The target is a YoeB family toxin from a type II toxin-antitoxin system of Lactiplantibacillus. The binder is a nanobody of 114 residues.

Target sequence: MIFESLDEIEKLPVKYQVIPYKKVVTKDLPKLDRLNLRSDFDEIVEILRRKPQAHLRHNEKLSGYTSQGQRSMRINQKHRVVFSIGKTEVFIWSAWGHYTKR

Starting nanobody: QVQLVESGGGLVQAGGSLRLSCAASGSDFRLYNMGWYRQAPGKQRELVAAITSGGRIKYADSVKGRFTLSRDNAKNTVYLQMNSLKPEDTAVYYCNVKFFGDYWGQGTQVTVSS

Predicted complex (target, then binder):
């Protein structure tokens, strides 16, 4: 198994359009800014637009009946980005709080 | 979609000053991370100065003390004041917005003659 790094991911071509849910833009992102977590979020976006399956930031599949294809990446110990991978898009559903189950 | 309009480039003598402007479209301007990058012929694009949505600013070491980045949220614009210009500052300067991806301007030429 080859360890993936952000440096290697950032060399990959952009393949996905990242599309945030409205609350991510209007509520979650301003809160992340106030906590100085914006850079961690921006790093996740760079990963998502290139290789959303990358084994970085504790990328893991979510469980539960709303979890069809949903995954999460860790911003920090408290907050995670919840996303799903489409054909040419990555949808961000949440960037605040700790996922448990859907 | 973010559109960027750069202005203020040109030819200037060493020791002179220029002010670059970048106006960004969109109602989410307050959430944009913005910056200036530059690229000289045959070289890779490099960061010059960046300002986060929260107002934190960083500069490349080569421009600290000479360049000043500011943002005007009422005009959706960032400014790069470039003082004490040197021939090595000659490059195409690109405005950048980070907001769920990267948006780039067309670039504005800055040429510093000795």
């Amino acid at each position: 198994m080859i360890f993936e790094s952000l440096d290697e991911i950032e060399k990959l071509p952009v393949k996905y359009q990242v599309i945030p849910y409205k609350k991510v833009v209007t509520k979650d992102l301003p809160k992340l800014d106030r906590l100085n977590l914006r850079s961690d979020f921006d790093e996740i976006v760079e990963i998502l637009r290139r290789k959303p399956q990358a084994h970085l930031r504790h990328n893991e599949k979510l469980s539960g009946y709303t979890s069809q294809g949903q995954r999460s990446m860790r911003i920090n110990q408290k907050h995670r980005v919840v996303f799903s991978i489409g054909k040419t898009e990555v949808f961000i559903w949440s960037a605040w709080g700790h996922y448990t189950k859907r | 979609q973010v559109q960027l309009v750069e202005s203020g480039g040109g030819l200037v003598q060493a020791g002179g000053s220029l002010r670059l402007s970048c106006a960004a479209s969109g109602s989410d301007f307050r959430l944009y991370n913005m910056g200036w990058y530059r690229q000289a012929p045959g070289k890779q694009r490099e960061l010059v100065a960046a300002i986060t949505s929260g107002g934190r600013i960083k500069y490349a070491d080569s421009v600290k003390g000479r360049f000043t980045l500011s943002r005007d949220n009422a005009k959706n614009t960032v400014y790069l004041q470039m003082n004490s210009l040197k021939p090595e500052d000659t490059a195409v300067y690109y405005c950048n917005v980070k907001f769920f991806g990267d948006y780039w301007g067309q670039g504005t030429q800055v040429t510093v003659s000795s």

The site is mostly helical. It includes a hydrophobic patch around the target's Pro20, Val24, Val25, Leu29 and Phe41, and the charged Asp33, Arg38, Asp42, Glu46 and Arg49. Numbering is sequential along each chain, rather than by an antibody scheme.

All structures and outcomes here are computed, not measured. Each trial mutates the incumbent, the best nanobody so far, and is judged against it.

## Trial 1

Q: The nanobody's Phe100, in CDR3, nestles against the target's hydrophobic patch and Ile92. Would p.Phe100Trp strengthen the grip?

A: No, the predicted grip is far weaker, with no reliable binding pose. The larger indole ring probably overfills the space.

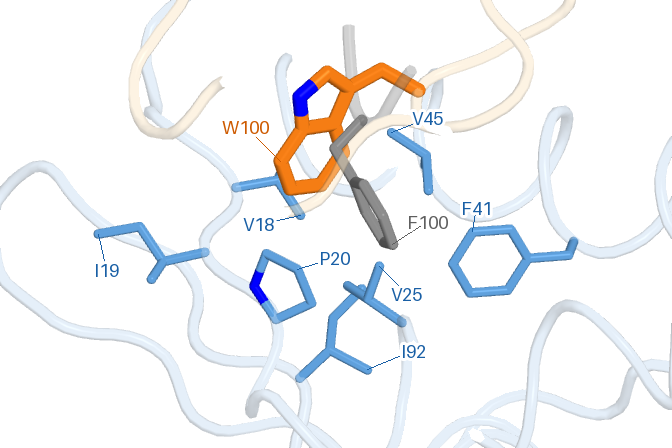
p.Phe100Trp near target Pro20, Val25 and Phe41, with the old side chain gray, the new orange and target residues blue. Only one of the repeated predictions is pictured each time, with dashes for its possible hydrogen bonds; a bond that most other predictions lack is treated as absent in the text.

## Trial 2

Q: Asp28, in CDR1, grazes target Val25, while Phe100 fills the patch. Does the nanobody bind better with p.Asp28Arg+p.Phe100Leu?

A: No, far worse in the model, which cannot place it confidently. Leucine is hydrophobic but may lack the ring's breadth, though arginine could also contribute.

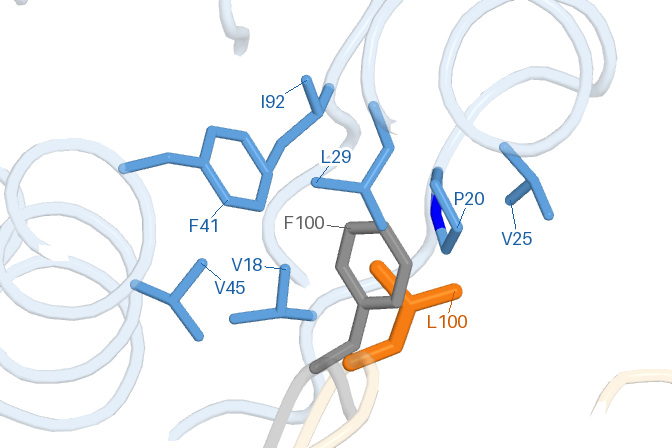
p.Phe100Leu overlaid on the incumbent's pose, near target Val25, Leu29 and Phe41.

## Trial 3

Q: Leu31 (CDR1) rests on target Pro30 and makes a backbone hydrogen bond to target Arg38. In CDR2, Ser53 hydrogen-bonds to target Asp33 and Arg38, and Arg56 skims target Asn36. Is p.Leu31Asp+p.Ser53Gly+p.Arg56Ile a help, a hindrance or neither?

A: A large predicted hindrance, leaving the pose uncertain. Losing both a hydrophobic contact and a bonding hydroxyl plausibly explains it.

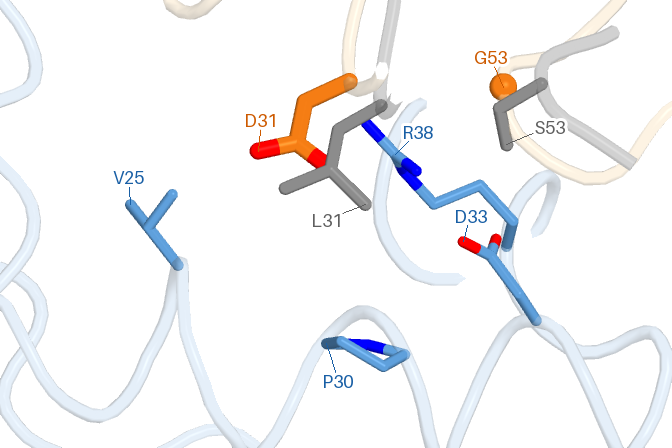
p.Leu31Asp+p.Ser53Gly near target Pro30, Asp33 and Arg38.

## Trial 4

Q: Leu31 and Phe100 both pack against the target, and Phe99 (CDR3) brushes its Val25, Leu29 and Arg38. Would p.Leu31Ser+p.Phe99Met+p.Phe100Leu tighten the hold?

A: No, the modelled hold is much weaker, and no convincing pose emerges. The three mutations likely remove too much hydrophobic surface.

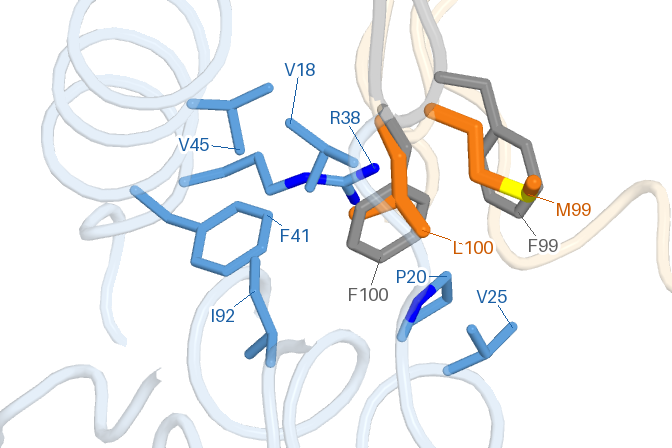
p.Phe99Met+p.Phe100Leu near target Val25, Arg38 and Phe41.

## Trial 5

Q: In CDR3, Lys98 lightly touches target Arg38, and Asp102 forms a salt bridge with target Arg49 while lying near the like-charged Glu46. Is binding better with p.Lys98Gln+p.Asp102Glu?

A: No, it is predicted to be far worse, without a dependable pose. Removing a positive charge and extending a negative one may sit badly near target Asp42 and Glu46.

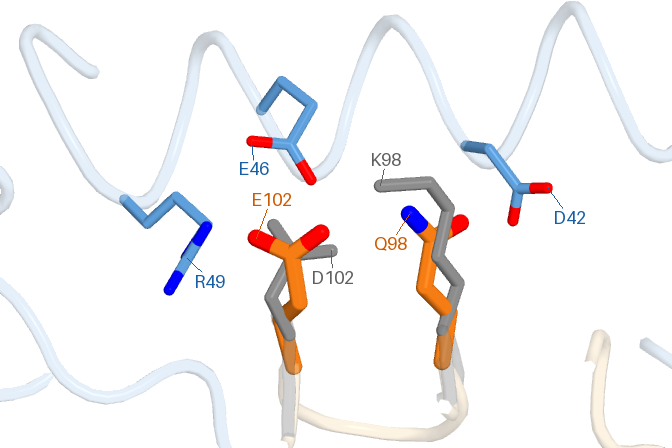
p.Lys98Gln+p.Asp102Glu overlaid on the incumbent's pose, near target Asp42, Glu46 and Arg49.

## Trial 6

Q: Ser53 bonds to both Asp33 and Arg38 of the target. What is your verdict on p.Ser53Arg?

A: A major hindrance in the prediction, which settles on no pose. Arginine could in principle pair with aspartate, but this spot seems to need a small hydroxyl side chain.

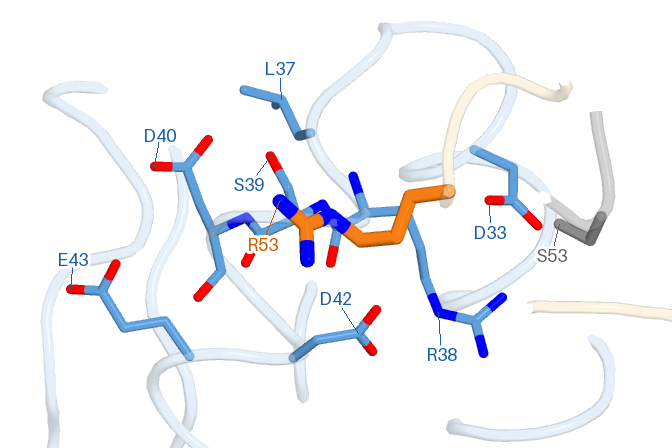
p.Ser53Arg overlaid on the incumbent's pose, near target Asp33, Arg38 and Asp42.

## Trial 7

Q: Leu31 covers target Pro30, and Gly101 (CDR3) just reaches target Val45 and Arg49. Would p.Leu31Ala+p.Gly101Ser strengthen the grip?

A: No, the computed grip weakens and the placement is unreliable. Alanine may leave the proline uncovered, or serine may restrict the loop.

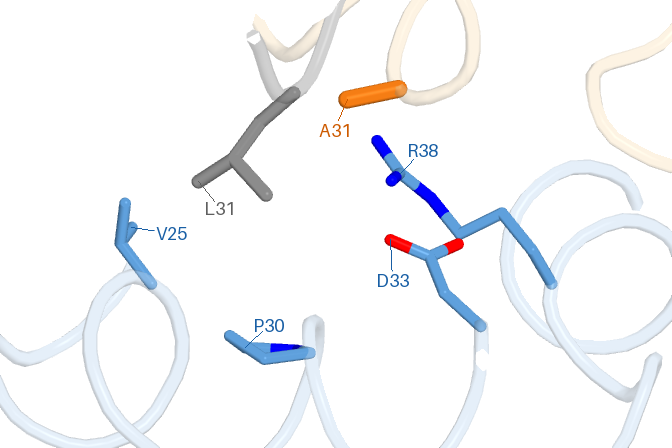
p.Leu31Ala near target Val25, Pro30 and Arg38.

## Trial 8

Q: Asp28 makes only glancing contact with target Val25. Does the nanobody bind better with p.Asp28His?

A: Yes, better by prediction, and this becomes the incumbent. His28 now packs against that valine. A largely neutral ring probably suits a hydrophobic neighbour better than a carboxylate does.

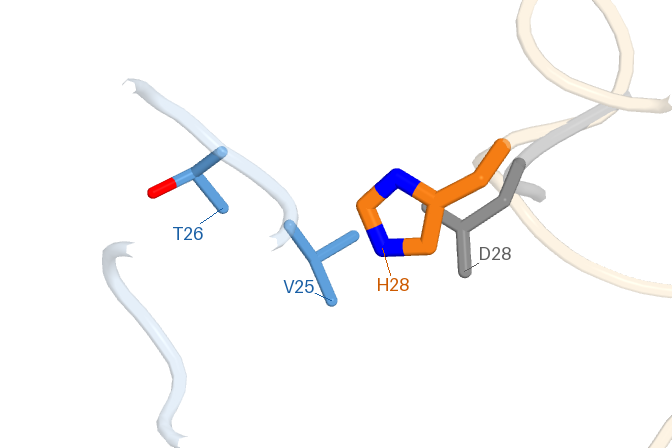
p.Asp28His near target Val25 and Thr26.

## Trial 9

Q: Leu31 lies on target Pro30, and Phe99 skirts the patch. Does p.Leu31Phe+p.Phe99Tyr help, hinder or neither?

A: It hinders greatly in the model. Phe31 adds packing on target Val25 and Thr26, while Tyr99 makes only faint contact. The nanobody's Asn33 switches from target Asp42 to Arg38, and Arg56 bonds to target Asn36. However, His28 loses its packing and Ser53 its bond to target Arg38. The bulkier Phe31 may displace its neighbours, so added contact need not mean a better fit.

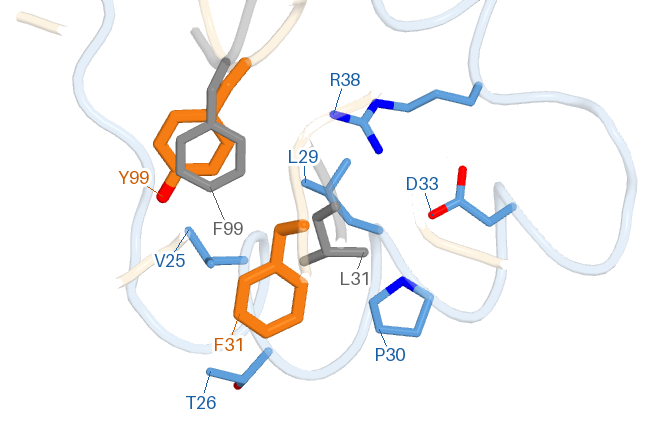
p.Leu31Phe+p.Phe99Tyr near target Val25, Thr26, Pro30 and Arg38.

## Trial 10

Q: Phe100 is surrounded by the target's nonpolar side chains. Would p.Phe100Lys firm up the hold?

A: No, the expected hold is far weaker, with no credible pose. Lysine loses the ring's fit and would bury a charge, which is generally costly.

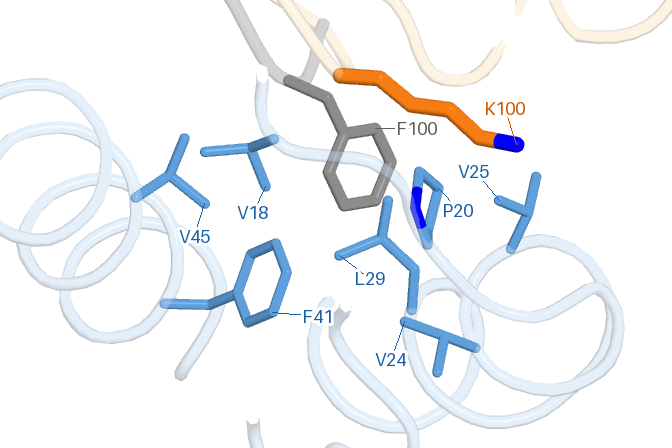
p.Phe100Lys overlaid on the incumbent's pose, near target Val24, Leu29 and Phe41.

## Trial 11

Q: The nanobody's Asn33 (CDR1) hydrogen-bonds to target Asp42, and Arg56 grazes target Asn36. Is binding better with p.Asn33Ala+p.Arg56Ser?

A: No, it is modelled as much worse, and the pose is unresolved. Alanine's side chain cannot hydrogen-bond, a likely cost, although shortening Arg56 may matter too.

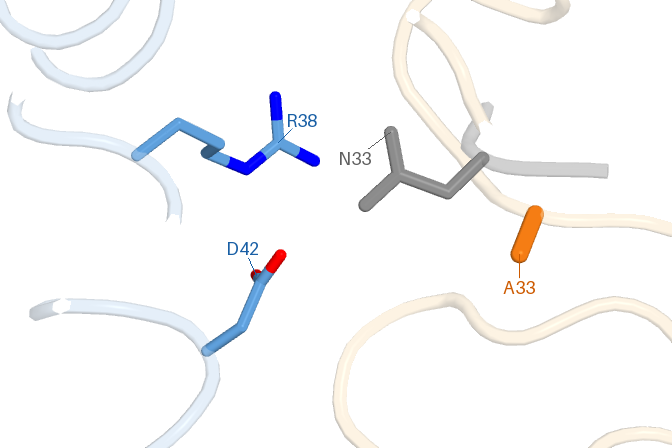
p.Asn33Ala near target Arg38 and Asp42.

## Trial 12

Q: Arg30 (CDR1) has no lasting target contact, Ser53 bonds to target Asp33 and Arg38, and Phe100 occupies the patch. How do you judge p.Arg30Ile+p.Ser53Tyr+p.Phe100Met?

A: A severe predicted hindrance, with no trustworthy placement. Tyrosine probably holds its hydroxyl too far out, and flexible methionine may poorly mimic a flat ring.

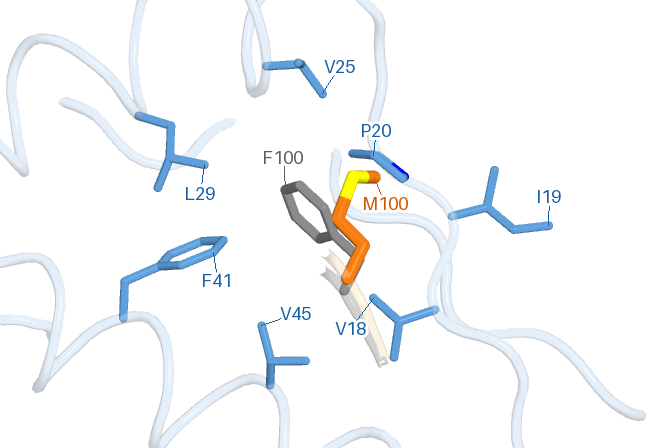
p.Phe100Met overlaid on the incumbent's pose, near target Pro20, Leu29 and Phe41.

## Trial 13

Q: Lys98 skims target Arg38, and Gly101 skims target Val45 and Arg49. Would p.Lys98Leu+p.Gly101Thr strengthen the grip?

A: No, the predicted grip weakens sharply and the pose becomes doubtful. Such light contacts do not explain this; the loop may need lysine's charge or glycine's flexibility.

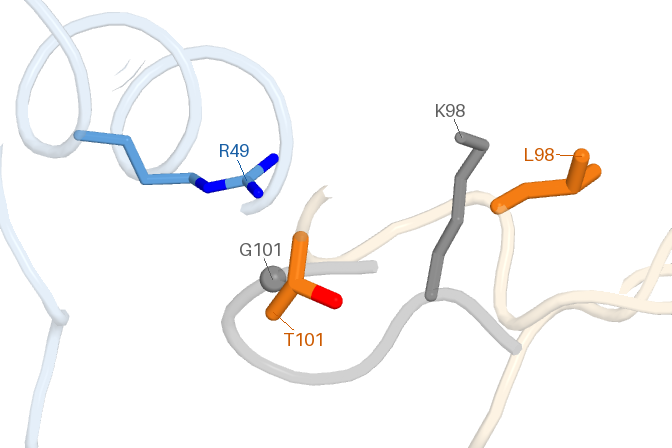
p.Lys98Leu+p.Gly101Thr overlaid on the incumbent's pose, near target Arg49.

## Trial 14

Q: Leu31, Ser53 and Lys98 all touch target Arg38. Does the nanobody bind better with p.Leu31Lys+p.Ser53Pro+p.Lys98Ser?

A: No, far worse by computation, without a clear pose. Lys31 brings like charge near that arginine and proline removes a hydroxyl, so several causes are plausible.

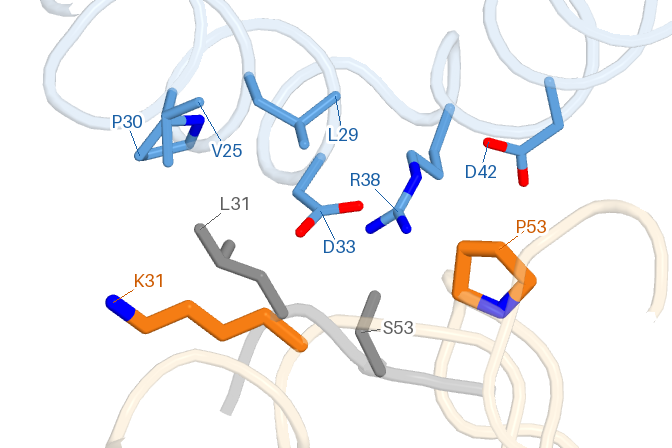
p.Leu31Lys+p.Ser53Pro overlaid on the incumbent's pose, near target Pro30, Asp33 and Arg38.

## Trial 15

Q: The nanobody's Asn33 bonds to target Asp42, while Gly54 and Ile57 (CDR2) make no consistent contact. Is p.Asn33His+p.Gly54Asn+p.Ile57Thr a help, a hindrance or neither?

A: A predicted help, and all three join the incumbent. His33 keeps the bond and adds packing on target Arg38. Asn54 rests against target Asp33 and bonds to its backbone, while Thr57 remains out of contact. The polar side chains at 33 and 54 likely suit this charged surface, but their contributions cannot be separated.

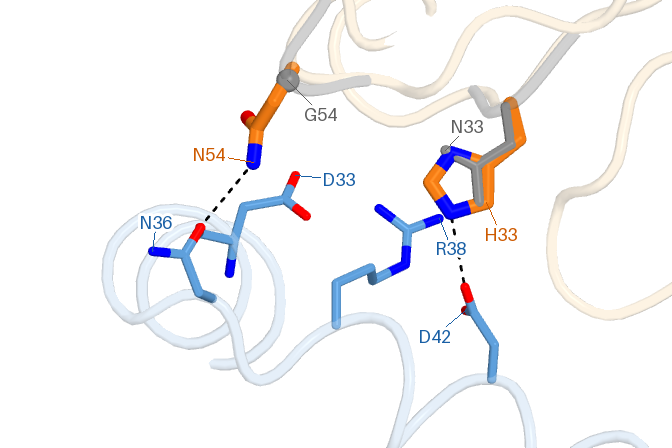
p.Asn33His+p.Gly54Asn near target Asp33, Arg38 and Asp42.

## Trial 16

Q: Phe99 now packs on target Val25, and Asp102 still lies between the attraction of target Arg49 and the repulsion of Glu46. Would p.Phe99Tyr+p.Asp102Asn strengthen the grip?

A: Yes, modelled binding strengthens, and both are carried forward. Tyr99 packs on target Leu29, and Asn102 makes a backbone hydrogen bond with target Glu46. His33 trades its bond to target Asp42 for bonds to target Asp33 and Arg38. Arg56 bonds to target Asn36, and Ser53 releases target Arg38.

Relieving repulsion may outweigh the lost salt bridge, though neither mutation is tested alone. Tyr99 also appeared in trial 9, so its value may depend on its surroundings.

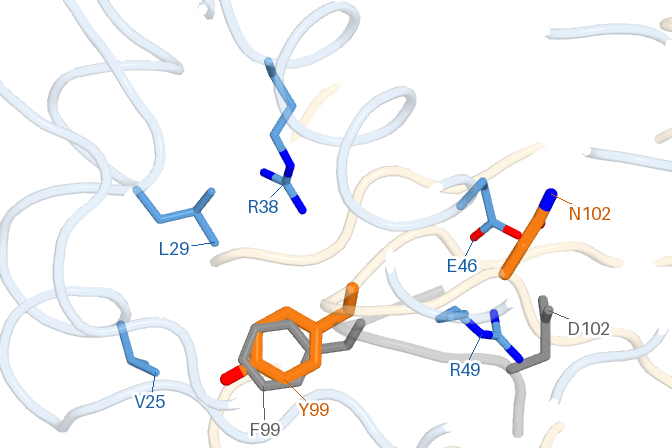
p.Phe99Tyr+p.Asp102Asn near target Leu29, Glu46 and Arg49.

## Trial 17

Q: Leu31 packs on target Val25 and Pro30, and Asn54 now only brushes target Asp33 and Arg34. Lys98 lies against target Asp42, with a backbone hydrogen bond to Arg38. Is binding better with p.Leu31Tyr+p.Asn54Ser+p.Lys98Ala?

A: No, the prediction is far worse, with no secure pose. Tyrosine may crowd the space leucine fits, and alanine removes a positive charge beside an acidic residue.

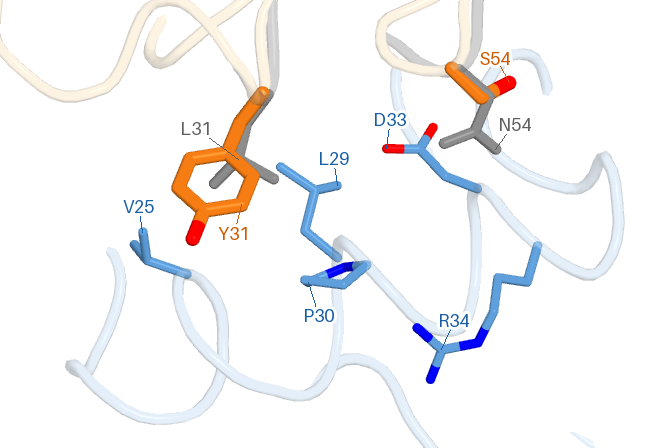
p.Leu31Tyr+p.Asn54Ser overlaid on the incumbent's pose, near target Val25, Pro30 and Asp33.

## What the target wants

The best design comes from trial 16 and carries p.Asp28His+p.Asn33His+p.Gly54Asn+p.Ile57Thr+p.Phe99Tyr+p.Asp102Asn. Its interface is confidently modelled, and it is predicted to bind far better than the start.

Final nanobody: QVQLVESGGGLVQAGGSLRLSCAASGSHFRLYHMGWYRQAPGKQRELVAAITSNGRTKYADSVKGRFTLSRDNAKNTVYLQMNSLKPEDTAVYYCNVKYFGNYWGQGTQVTVSS

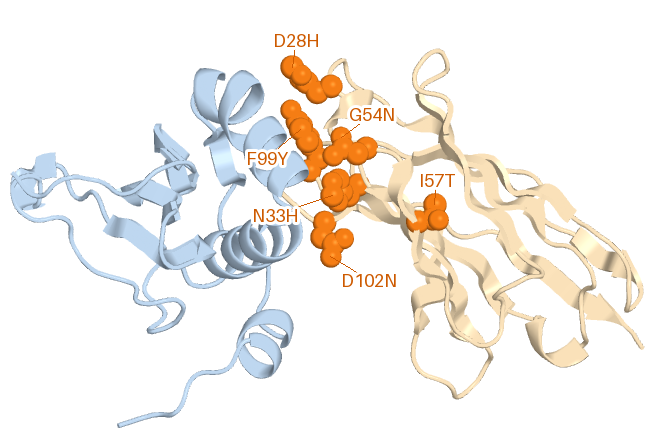
The final complex, with the target pale blue, the nanobody pale orange and side chains that differ from the start as orange spheres.

The predictions favor Phe100 in the target's hydrophobic patch, flanked by His28 on target Val25, the medium-sized Leu31 on Val25 and Pro30, and Tyr99 on Leu29. On the polar side, they favor the nanobody's His33 and small Ser53 bonding to target Asp33, with His33 also engaging Arg38. They also favor Arg56 reaching target Asn36, Lys98 beside target Asp42 and neutral Asn102 beside target Glu46.

They argue most directly against replacing Phe100 or enlarging Ser53, since single mutations there fare much worse. Changes to Leu31, Lys98 or Gly101, and a negative charge at 102, also look best avoided, although that evidence comes only from combined mutations.